# Design review: a helical minibinder for an acyl-CoA thioesterase

The starting design is a 64-residue minibinder that lays two helices across strands and loops of an acyl-CoA thioesterase from an Actinomycetes bacterium.

Starting design: SEEERKQEIQWYENLIAFVIEILEEIAEELAATKSPAERKELLKMYDRQMKGLIRVKKKLKALQ

Target: MAFRQLHRVRYVECDMQGVMHNSQYLAVIDDAVDVWTHPVLEQCIASGWDFMVKRADIVWHGPARHADVLQLELDVRRWGTSSFEVGVEAIVLADGLRCVSATVTYVGVDLENRRAAAVPGFVRAHLS

Predicted structure:
């Protein structure tokens, strides 16, 4: 099941022309993943497990502007033992056009030793 | 499926509510502004949100 979120493009996210800075899309994606994973946060902490970004591949198809509403859709497209790959689609509401597509690779880590750690079953279940 | 349709209807209803809140904020700013330049920009933003709202309402109607 895809996770969906709405984002209103804020003034501080834009350049002088009112166009969303390219780097702000990663921050928006990070927030969406944070919201999506929040229900399992306590279990992750109790398990001594976390995940972090290893790689992000972003394609900018068109601009988003100040006050635009972005429709974000996230899903896990690939599972590894200690990694997972999230696909992201962002569509601008006003024109229905795709503004960003992205693939973000996450790696699970053991919080004590900071080494790669297998994705817990409860995380995989939640994100599937 | 019927469950997927209900979820999609709820998504668009949430989206409509989200946009209406933005429109209300823009309307408040329009009422408060004395700057012609700011007013012009706010009207452009309002128009763009209205286009989005029309798009969502058409999609919602098609599901009902």
């Amino acid at each position: 099941m895809a996770f969906r979120q709405l984002h209103r493009v804020r003034y501080v996210e834009c350049d002088m022309q009112g166009v969303m800075h390219n780097s702000q899309y990663l921050a928006v994606i990070d927030d969406a993943v944070d919201v999506w994973t929040h229900p399992v946060l306590e279990q992750c902490i109790a398990s001594g497990w976390d995940f972090m970004v290893k790689r992000a591949d972003i394609v900018w198809h068109g601009p988003a502007r100040h006050a635009d509403v972005l429709q974000l859709e996230l899903d896990v497209r690939r599972w590894g033992t200690s990694s997972f790959e999230v696909g992201v689609e962002a569509i601008v509401l006003a024109d229905g056009l795709r503004c960003v597509s992205a693939t973000v690779t996450y790696v699970g880590v053991d919080l004590e030793n900071r080494r790669a750690a297998a994705v817990p079953g409860f995380v995989r279940a939640h994100l599937s | 499926s019927e469950e997927e349709r209900k979820q999609e209807i709820q998504w668009y209803e949430n989206l409509i509510a989200f946009v209406i809140e933005i429109l209300e904020e823009i309307a408040e700013e329009l009422a408060a502004t004395k700057s012609p330049a700011e007013r012009k920009e706010l009207l452009k933003m309002y128009d763009r949100q209205m286009k989005g709202l029309i798009r969502v309402k058409k999609k919602l109607k098609a599901l009902q």

On binder helix 1, Trp11, Leu15, Phe18 and Ile22 cover the strand surface around target Leu6, while Glu8 and Glu25 pair with target Arg4 and Arg8, respectively. On helix 2, Arg48, Gln49, Arg55 and Val56 meet the target around Ala67, Asp68 and the loop from Leu93 to Asp95.

None of these binders has been made or assayed; all structures and binding effects are predictions. Each variant is built from, and compared with, the best design so far, called the incumbent.

## Variant 1: p.Arg48Glu

The swap p.Arg48Glu, on helix 2, is predicted to be very harmful. Binder Arg48 forms salt bridges with target Asp68 and Asp95 and rests against Ala94, though it lies near the target's positive Arg65. With glutamate, the binder cannot be placed reliably. Repulsion from the aspartates probably outweighs any attraction to that arginine.

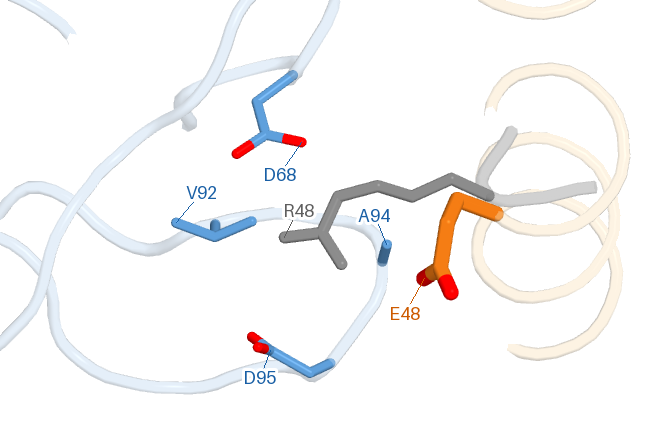
Close-up of p.Arg48Glu, with the old side chain in gray, the new one in orange, and target Asp68, Val92, Ala94 and Asp95 in blue. Throughout, dashed lines are the polar contacts of just the one model drawn; the text goes by what most predictions agree on, which may be fewer bonds.

## Variant 2: p.Arg55Trp

With p.Arg55Trp, the design is predicted to bind much more weakly. Binder Arg55 hydrogen-bonds to the backbone of target Leu93 and Asp95. Tryptophan lies against target Ile91, Leu93 and Gly96 without those bonds, and helix 1 contacts shift too. Nonpolar bulk seems a poor substitute for arginine's flexible reach and hydrogen-bond donors.

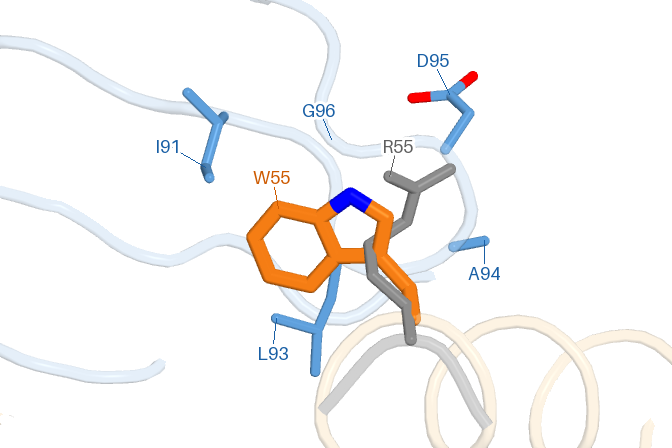
The p.Arg55Trp swap beside target Ile91 and Leu93 through Gly96.

## Variant 3: p.Trp11Lys

On helix 1, p.Trp11Lys is predicted to do substantial harm. Binder Trp11 covers target Arg4, Gln5 and Leu6, whereas the lysine variant has no dependable binding position. Losing the ring while adding positive charge near target Arg4 is a plausible cause.

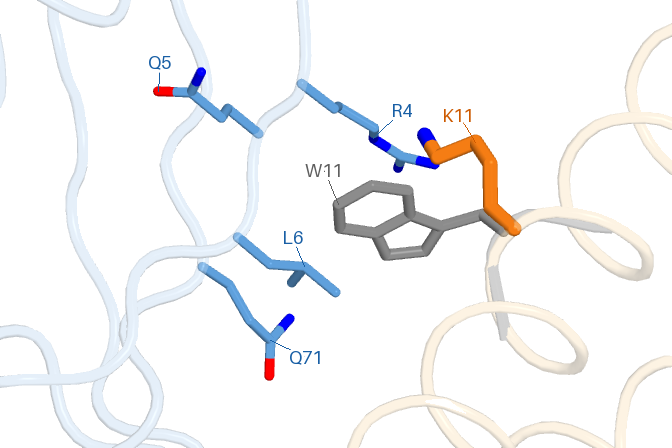
The p.Trp11Lys variant laid onto the earlier design's pose, with target Arg4, Gln5, Leu6 and Gln71.

## Variant 4: p.Glu8Met

The p.Glu8Met variant is predicted to bind more weakly. Methionine still touches target Arg4 but cannot reproduce glutamate's salt bridge. Binder Trp11 gains contact with target Gln71, apparently too little to repay the lost charge pair.

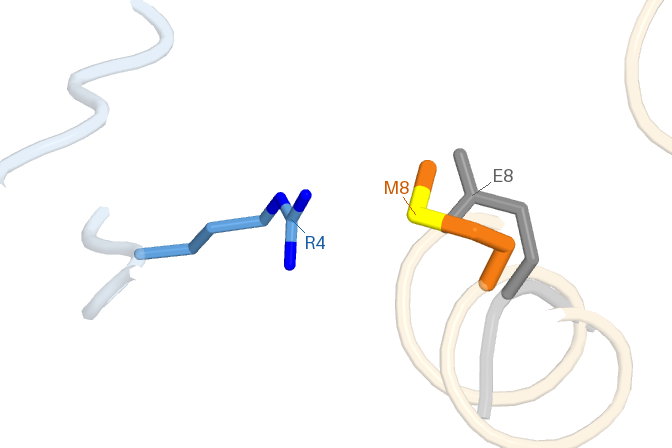
The p.Glu8Met swap next to target Arg4.

## Variant 5: p.Ile22Phe

The swap p.Ile22Phe is predicted to be harmless but no improvement, and is not kept. Isoleucine touches target Arg8, and the larger ring also reaches Ala67 and Val69. Meanwhile binder Val56 loses contact with target Leu93, so gains and losses may cancel.

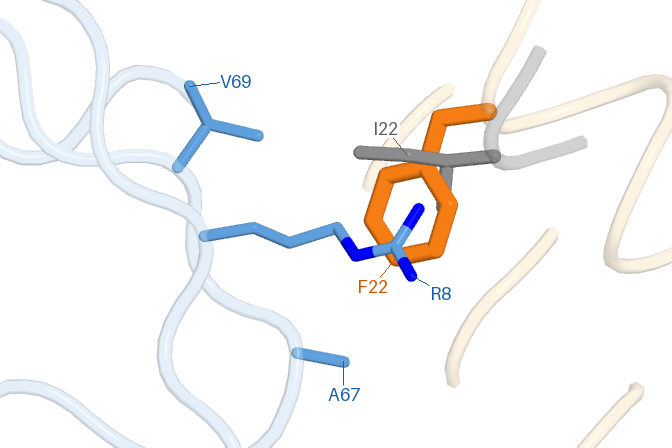
The p.Ile22Phe swap among target Arg8, Ala67 and Val69.

## Variant 6: p.Ile22Leu and p.Arg48Lys

Together, p.Ile22Leu and p.Arg48Lys are predicted to weaken binding greatly. Leucine preserves the contact with target Arg8, and binder Gln7 newly meets target Met1. Lysine retains target Asp68 and Ala94 and is no longer close to Arg65, but loses the salt bridge to Asp95. Arginine's broad charged group may be needed to span both aspartates, although neither swap is tested alone.

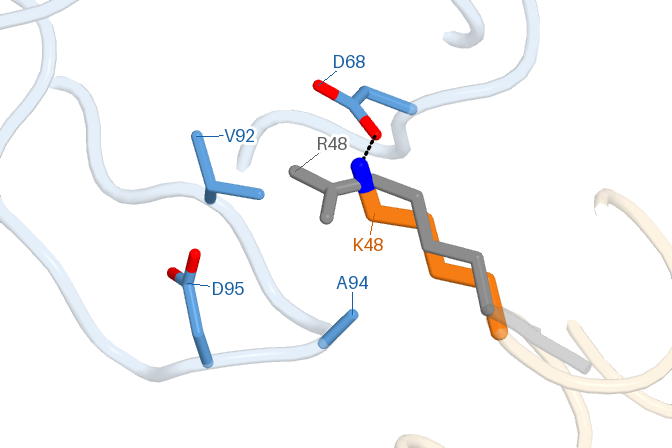
The p.Arg48Lys swap with target Asp68, Val92, Ala94 and Asp95.

## Variant 7: p.Trp11Tyr

With p.Trp11Tyr, the design is predicted to bind more tightly and becomes the incumbent. Tyrosine gives up tryptophan's contact with target Gln5, stays against Arg4 and Leu6, and adds a hydrogen bond to Gln71. It probably suits this partly polar surface by offering both an aromatic face and a well-placed hydroxyl.

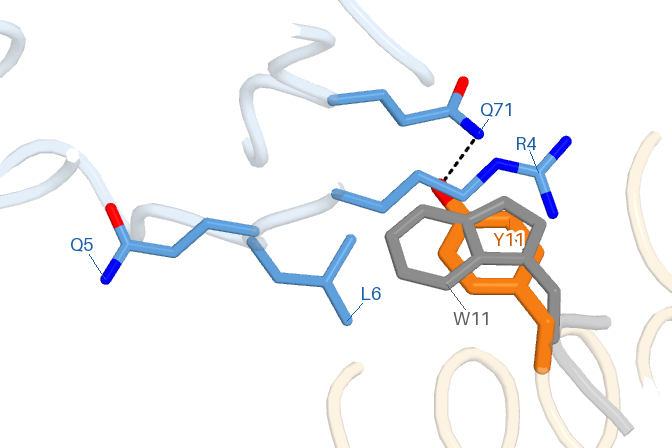
The p.Trp11Tyr swap with target Arg4, Gln5, Leu6 and Gln71.

## Variant 8: p.Phe18Asp

A large loss of binding is predicted for p.Phe18Asp. In the incumbent, binder Phe18 covers target Leu6, His7, Arg8 and Val69. Aspartate keeps only Leu6 of these and pairs with target Arg4, which loses its salt bridge to binder Glu8.

Other contacts rearrange along helix 1: binder Tyr11 leaves target Leu6 and bonds to target Glu73, while binder Val19 replaces Leu15 against target Leu93. This suggests that the helix slips without its aromatic anchor.

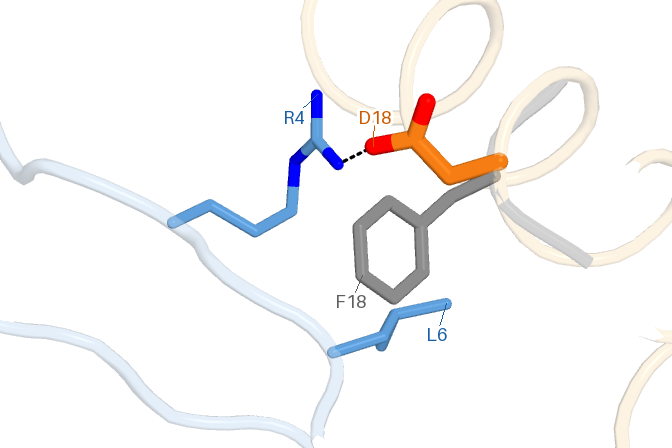
The p.Phe18Asp swap near target Arg4 and Leu6, with the old binder laid onto the new pose.

## Variant 9: p.Leu23Ile and p.Val56Ala

The combination of p.Leu23Ile and p.Val56Ala is predicted to be helpful, and both carry forward. Binder position 23 has no consistent target contact before or after, and Ala56 gives up valine's contact with target Leu93. Neighbouring binder Arg55, however, gains contacts with target Leu93 and Gly96 and a hydrogen bond to the Asp95 backbone, relative to the previous incumbent. A smaller neighbour may let it settle against the loop, but the credit cannot be assigned to either swap.

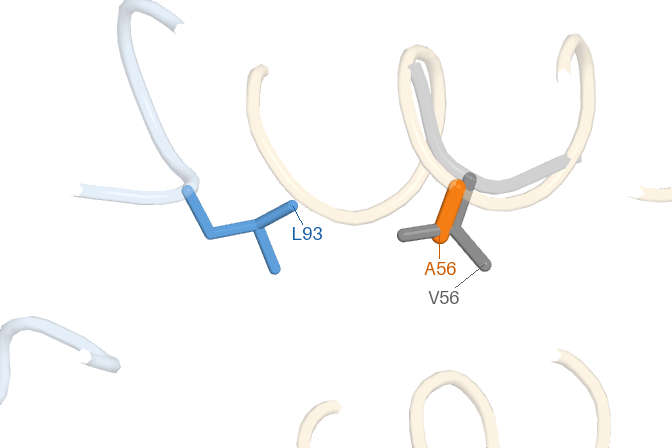
The p.Val56Ala swap beside target Leu93.

## Variant 10: p.Glu8Asp

The p.Glu8Asp variant is predicted to bind far more weakly. Aspartate is one methylene shorter than glutamate, yet both form the salt bridge with target Arg4. The contacts do not explain the loss.

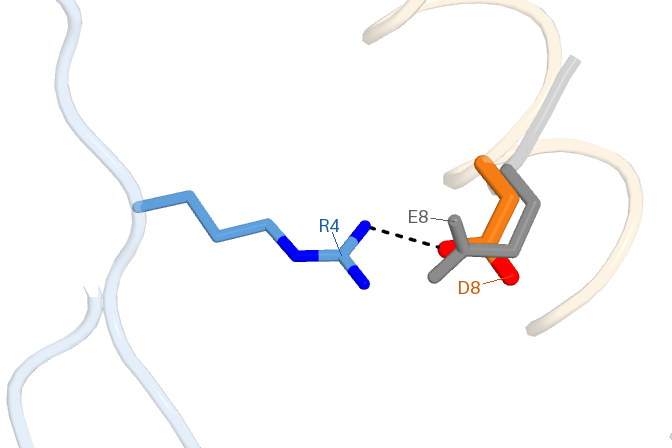
The p.Glu8Asp swap facing target Arg4.

## Variant 11: p.Glu25Trp

Tighter binding is predicted for p.Glu25Trp, which joins the incumbent. This helix 1 swap removes a salt bridge with target Arg8, and the tryptophan only grazes target His66 and Ala67. Such light contact leaves the gain unexplained.

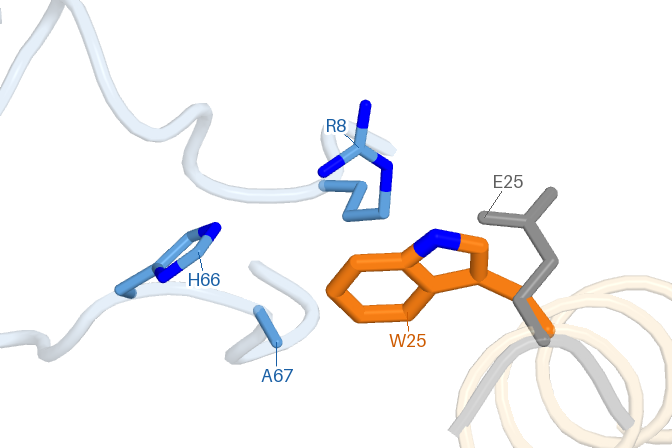
The p.Glu25Trp swap with target Arg8, His66 and Ala67.

## Variant 12: p.Tyr11Ser and p.Leu15Ile

Pairing p.Tyr11Ser with p.Leu15Ile is predicted to be very harmful. Serine hydrogen-bonds to target Arg4 but loses tyrosine's contacts with Leu6 and Gln71. Isoleucine, like leucine, meets target Leu6 and Leu93, and binder Lys51 gains contact with target Ala94. The missing ring is the likelier cause, though the pair does not isolate it.

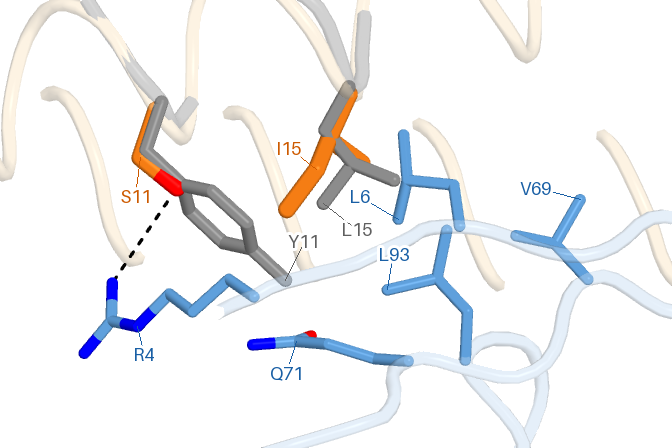
The p.Tyr11Ser and p.Leu15Ile swaps with target Arg4, Leu6, Val69, Gln71 and Leu93.

## Variant 13: p.Tyr11Asn and p.Arg55Ala

A design carrying p.Tyr11Asn and p.Arg55Ala is predicted to bind much more weakly. No trustworthy arrangement of the complex emerges. Asparagine lacks the ring that covers target Arg4 and Leu6, and alanine's side chain cannot bond to the backbone of target Leu93 and Asp95. Each helix plausibly loses an anchor, with their shares of the damage unknown.

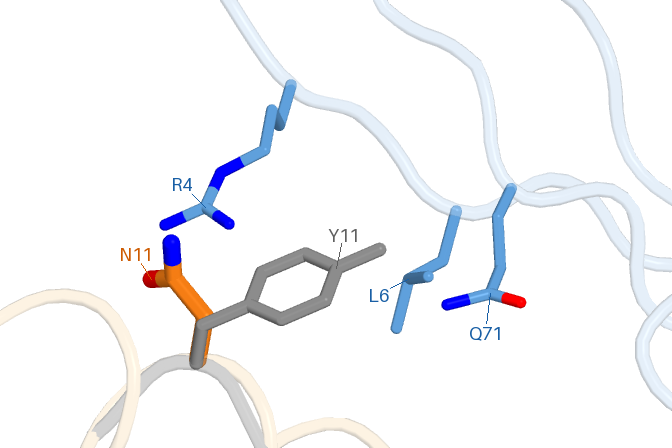
The p.Tyr11Asn swap, laid onto the earlier design's pose, with target Arg4, Leu6 and Gln71.

## Variant 14: p.Glu8Asp

On the present incumbent, p.Glu8Asp is predicted to leave binding about unchanged, and is not adopted. The salt bridge to target Arg4 again survives. Only binder Trp25 distinguishes this design from variant 10, so the effect may depend on background or reflect variability in the prediction.

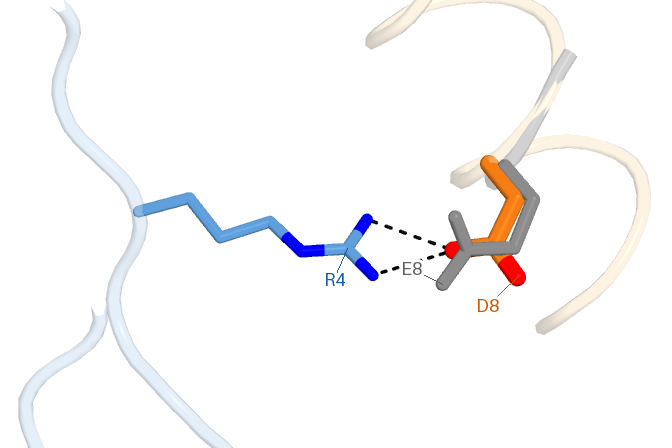
The p.Glu8Asp swap alongside target Arg4.

## Variant 15: p.Gln49Met and p.Lys51Glu

The helix 2 swaps p.Gln49Met and p.Lys51Glu are predicted to be strongly harmful together. Methionine touches target Ala67 and Val69 but forfeits glutamine's hydrogen bond to the Ala67 backbone. Binder position 51 only brushes target Ala94 either way, and binder Phe18 loses target His7. The lost bond could be responsible, as could added negative charge near the loop bearing target Asp95.

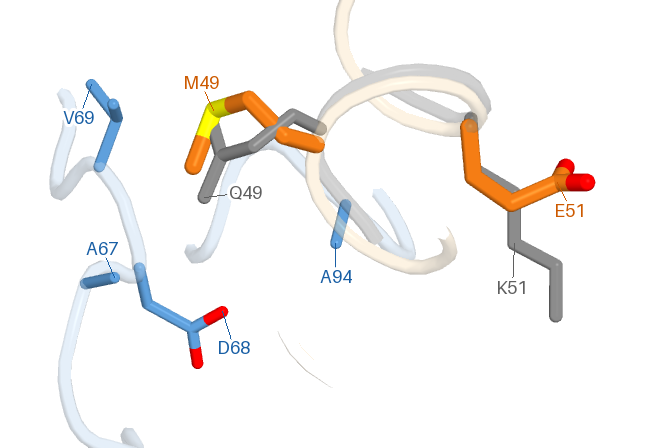
The p.Gln49Met and p.Lys51Glu swaps with target Ala67, Asp68, Val69 and Ala94.

## Variant 16: p.Phe18Ala

Far weaker binding is predicted with p.Phe18Ala. A methyl group replaces the ring spanning target Leu6, His7, Arg8 and Val69, and the binder's placement becomes uncertain. As with aspartate, the likely problem is the loss of broad nonpolar coverage.

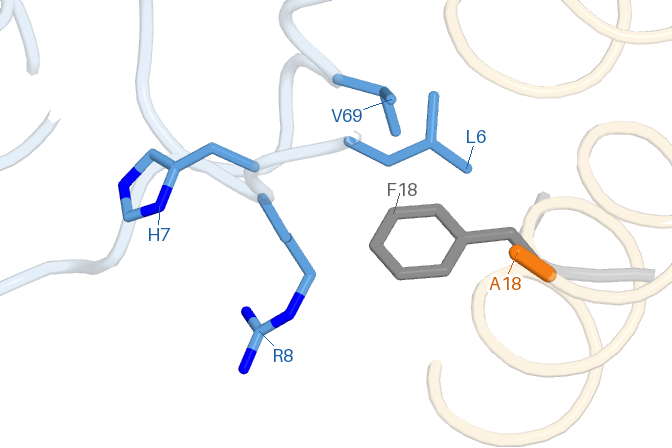
The p.Phe18Ala swap over target Leu6, His7, Arg8 and Val69.

## Variant 17: p.Phe18Tyr and p.Gln49Arg

Combining p.Phe18Tyr with p.Gln49Arg is predicted to be very harmful. The modelled complex is too uncertain to show new contacts. Tyrosine may push a hydroxyl into phenylalanine's site by target Leu6 and Val69, or arginine may disrupt the bond to the target Ala67 backbone. Either swap, or both, could account for the result.

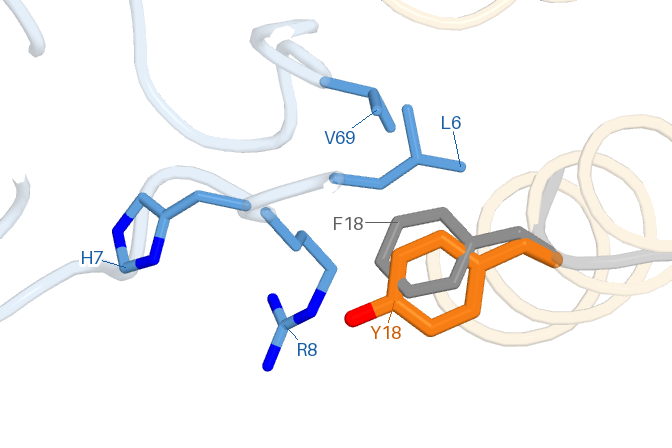
The p.Phe18Tyr swap with target Leu6, His7, Arg8 and Val69.

## The final incumbent: p.Trp11Tyr, p.Leu23Ile, p.Glu25Trp and p.Val56Ala

The best design is variant 11, which is predicted to bind far more tightly than the start. Its interface is modelled with confidence and also includes binder Met45 against target His66 and Ala67.

Final design: SEEERKQEIQYYENLIAFVIEIIEWIAEELAATKSPAERKELLKMYDRQMKGLIRAKKKLKALQ

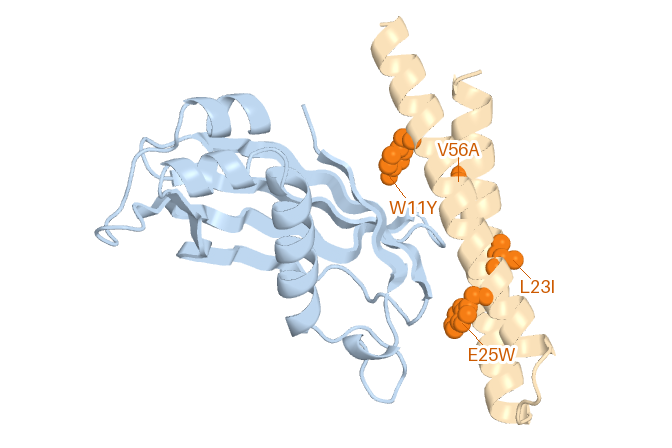
The whole final complex, with the target in pale blue, the binder in pale orange and the side chains that differ from the start as orange spheres.

## What this target wants from a binder

On binder helix 1, the predictions favor aromatic coverage around target Leu6: phenylalanine at position 18, and tyrosine at 11, where it also bonds to target Gln71. Binder Leu15 and Ile22 complete this nonpolar face. Position 8 favors an acid opposite target Arg4, with glutamate the safer choice, while position 25 does better with tryptophan than with its original salt bridge.

On helix 2, they favor specific polar contacts: binder Arg48 spanning target Asp68 and Asp95, binder Arg55 bonding to the target's loop backbone and, less certainly, binder Gln49 bonding to the backbone of target Ala67. Binder Ile23 and Ala56 are supported only as a pair.

The predictions argue against small or charged residues at binder positions 11 and 18, an acid at 48, and trading helix 2's hydrogen bonds to the target backbone for nonpolar bulk.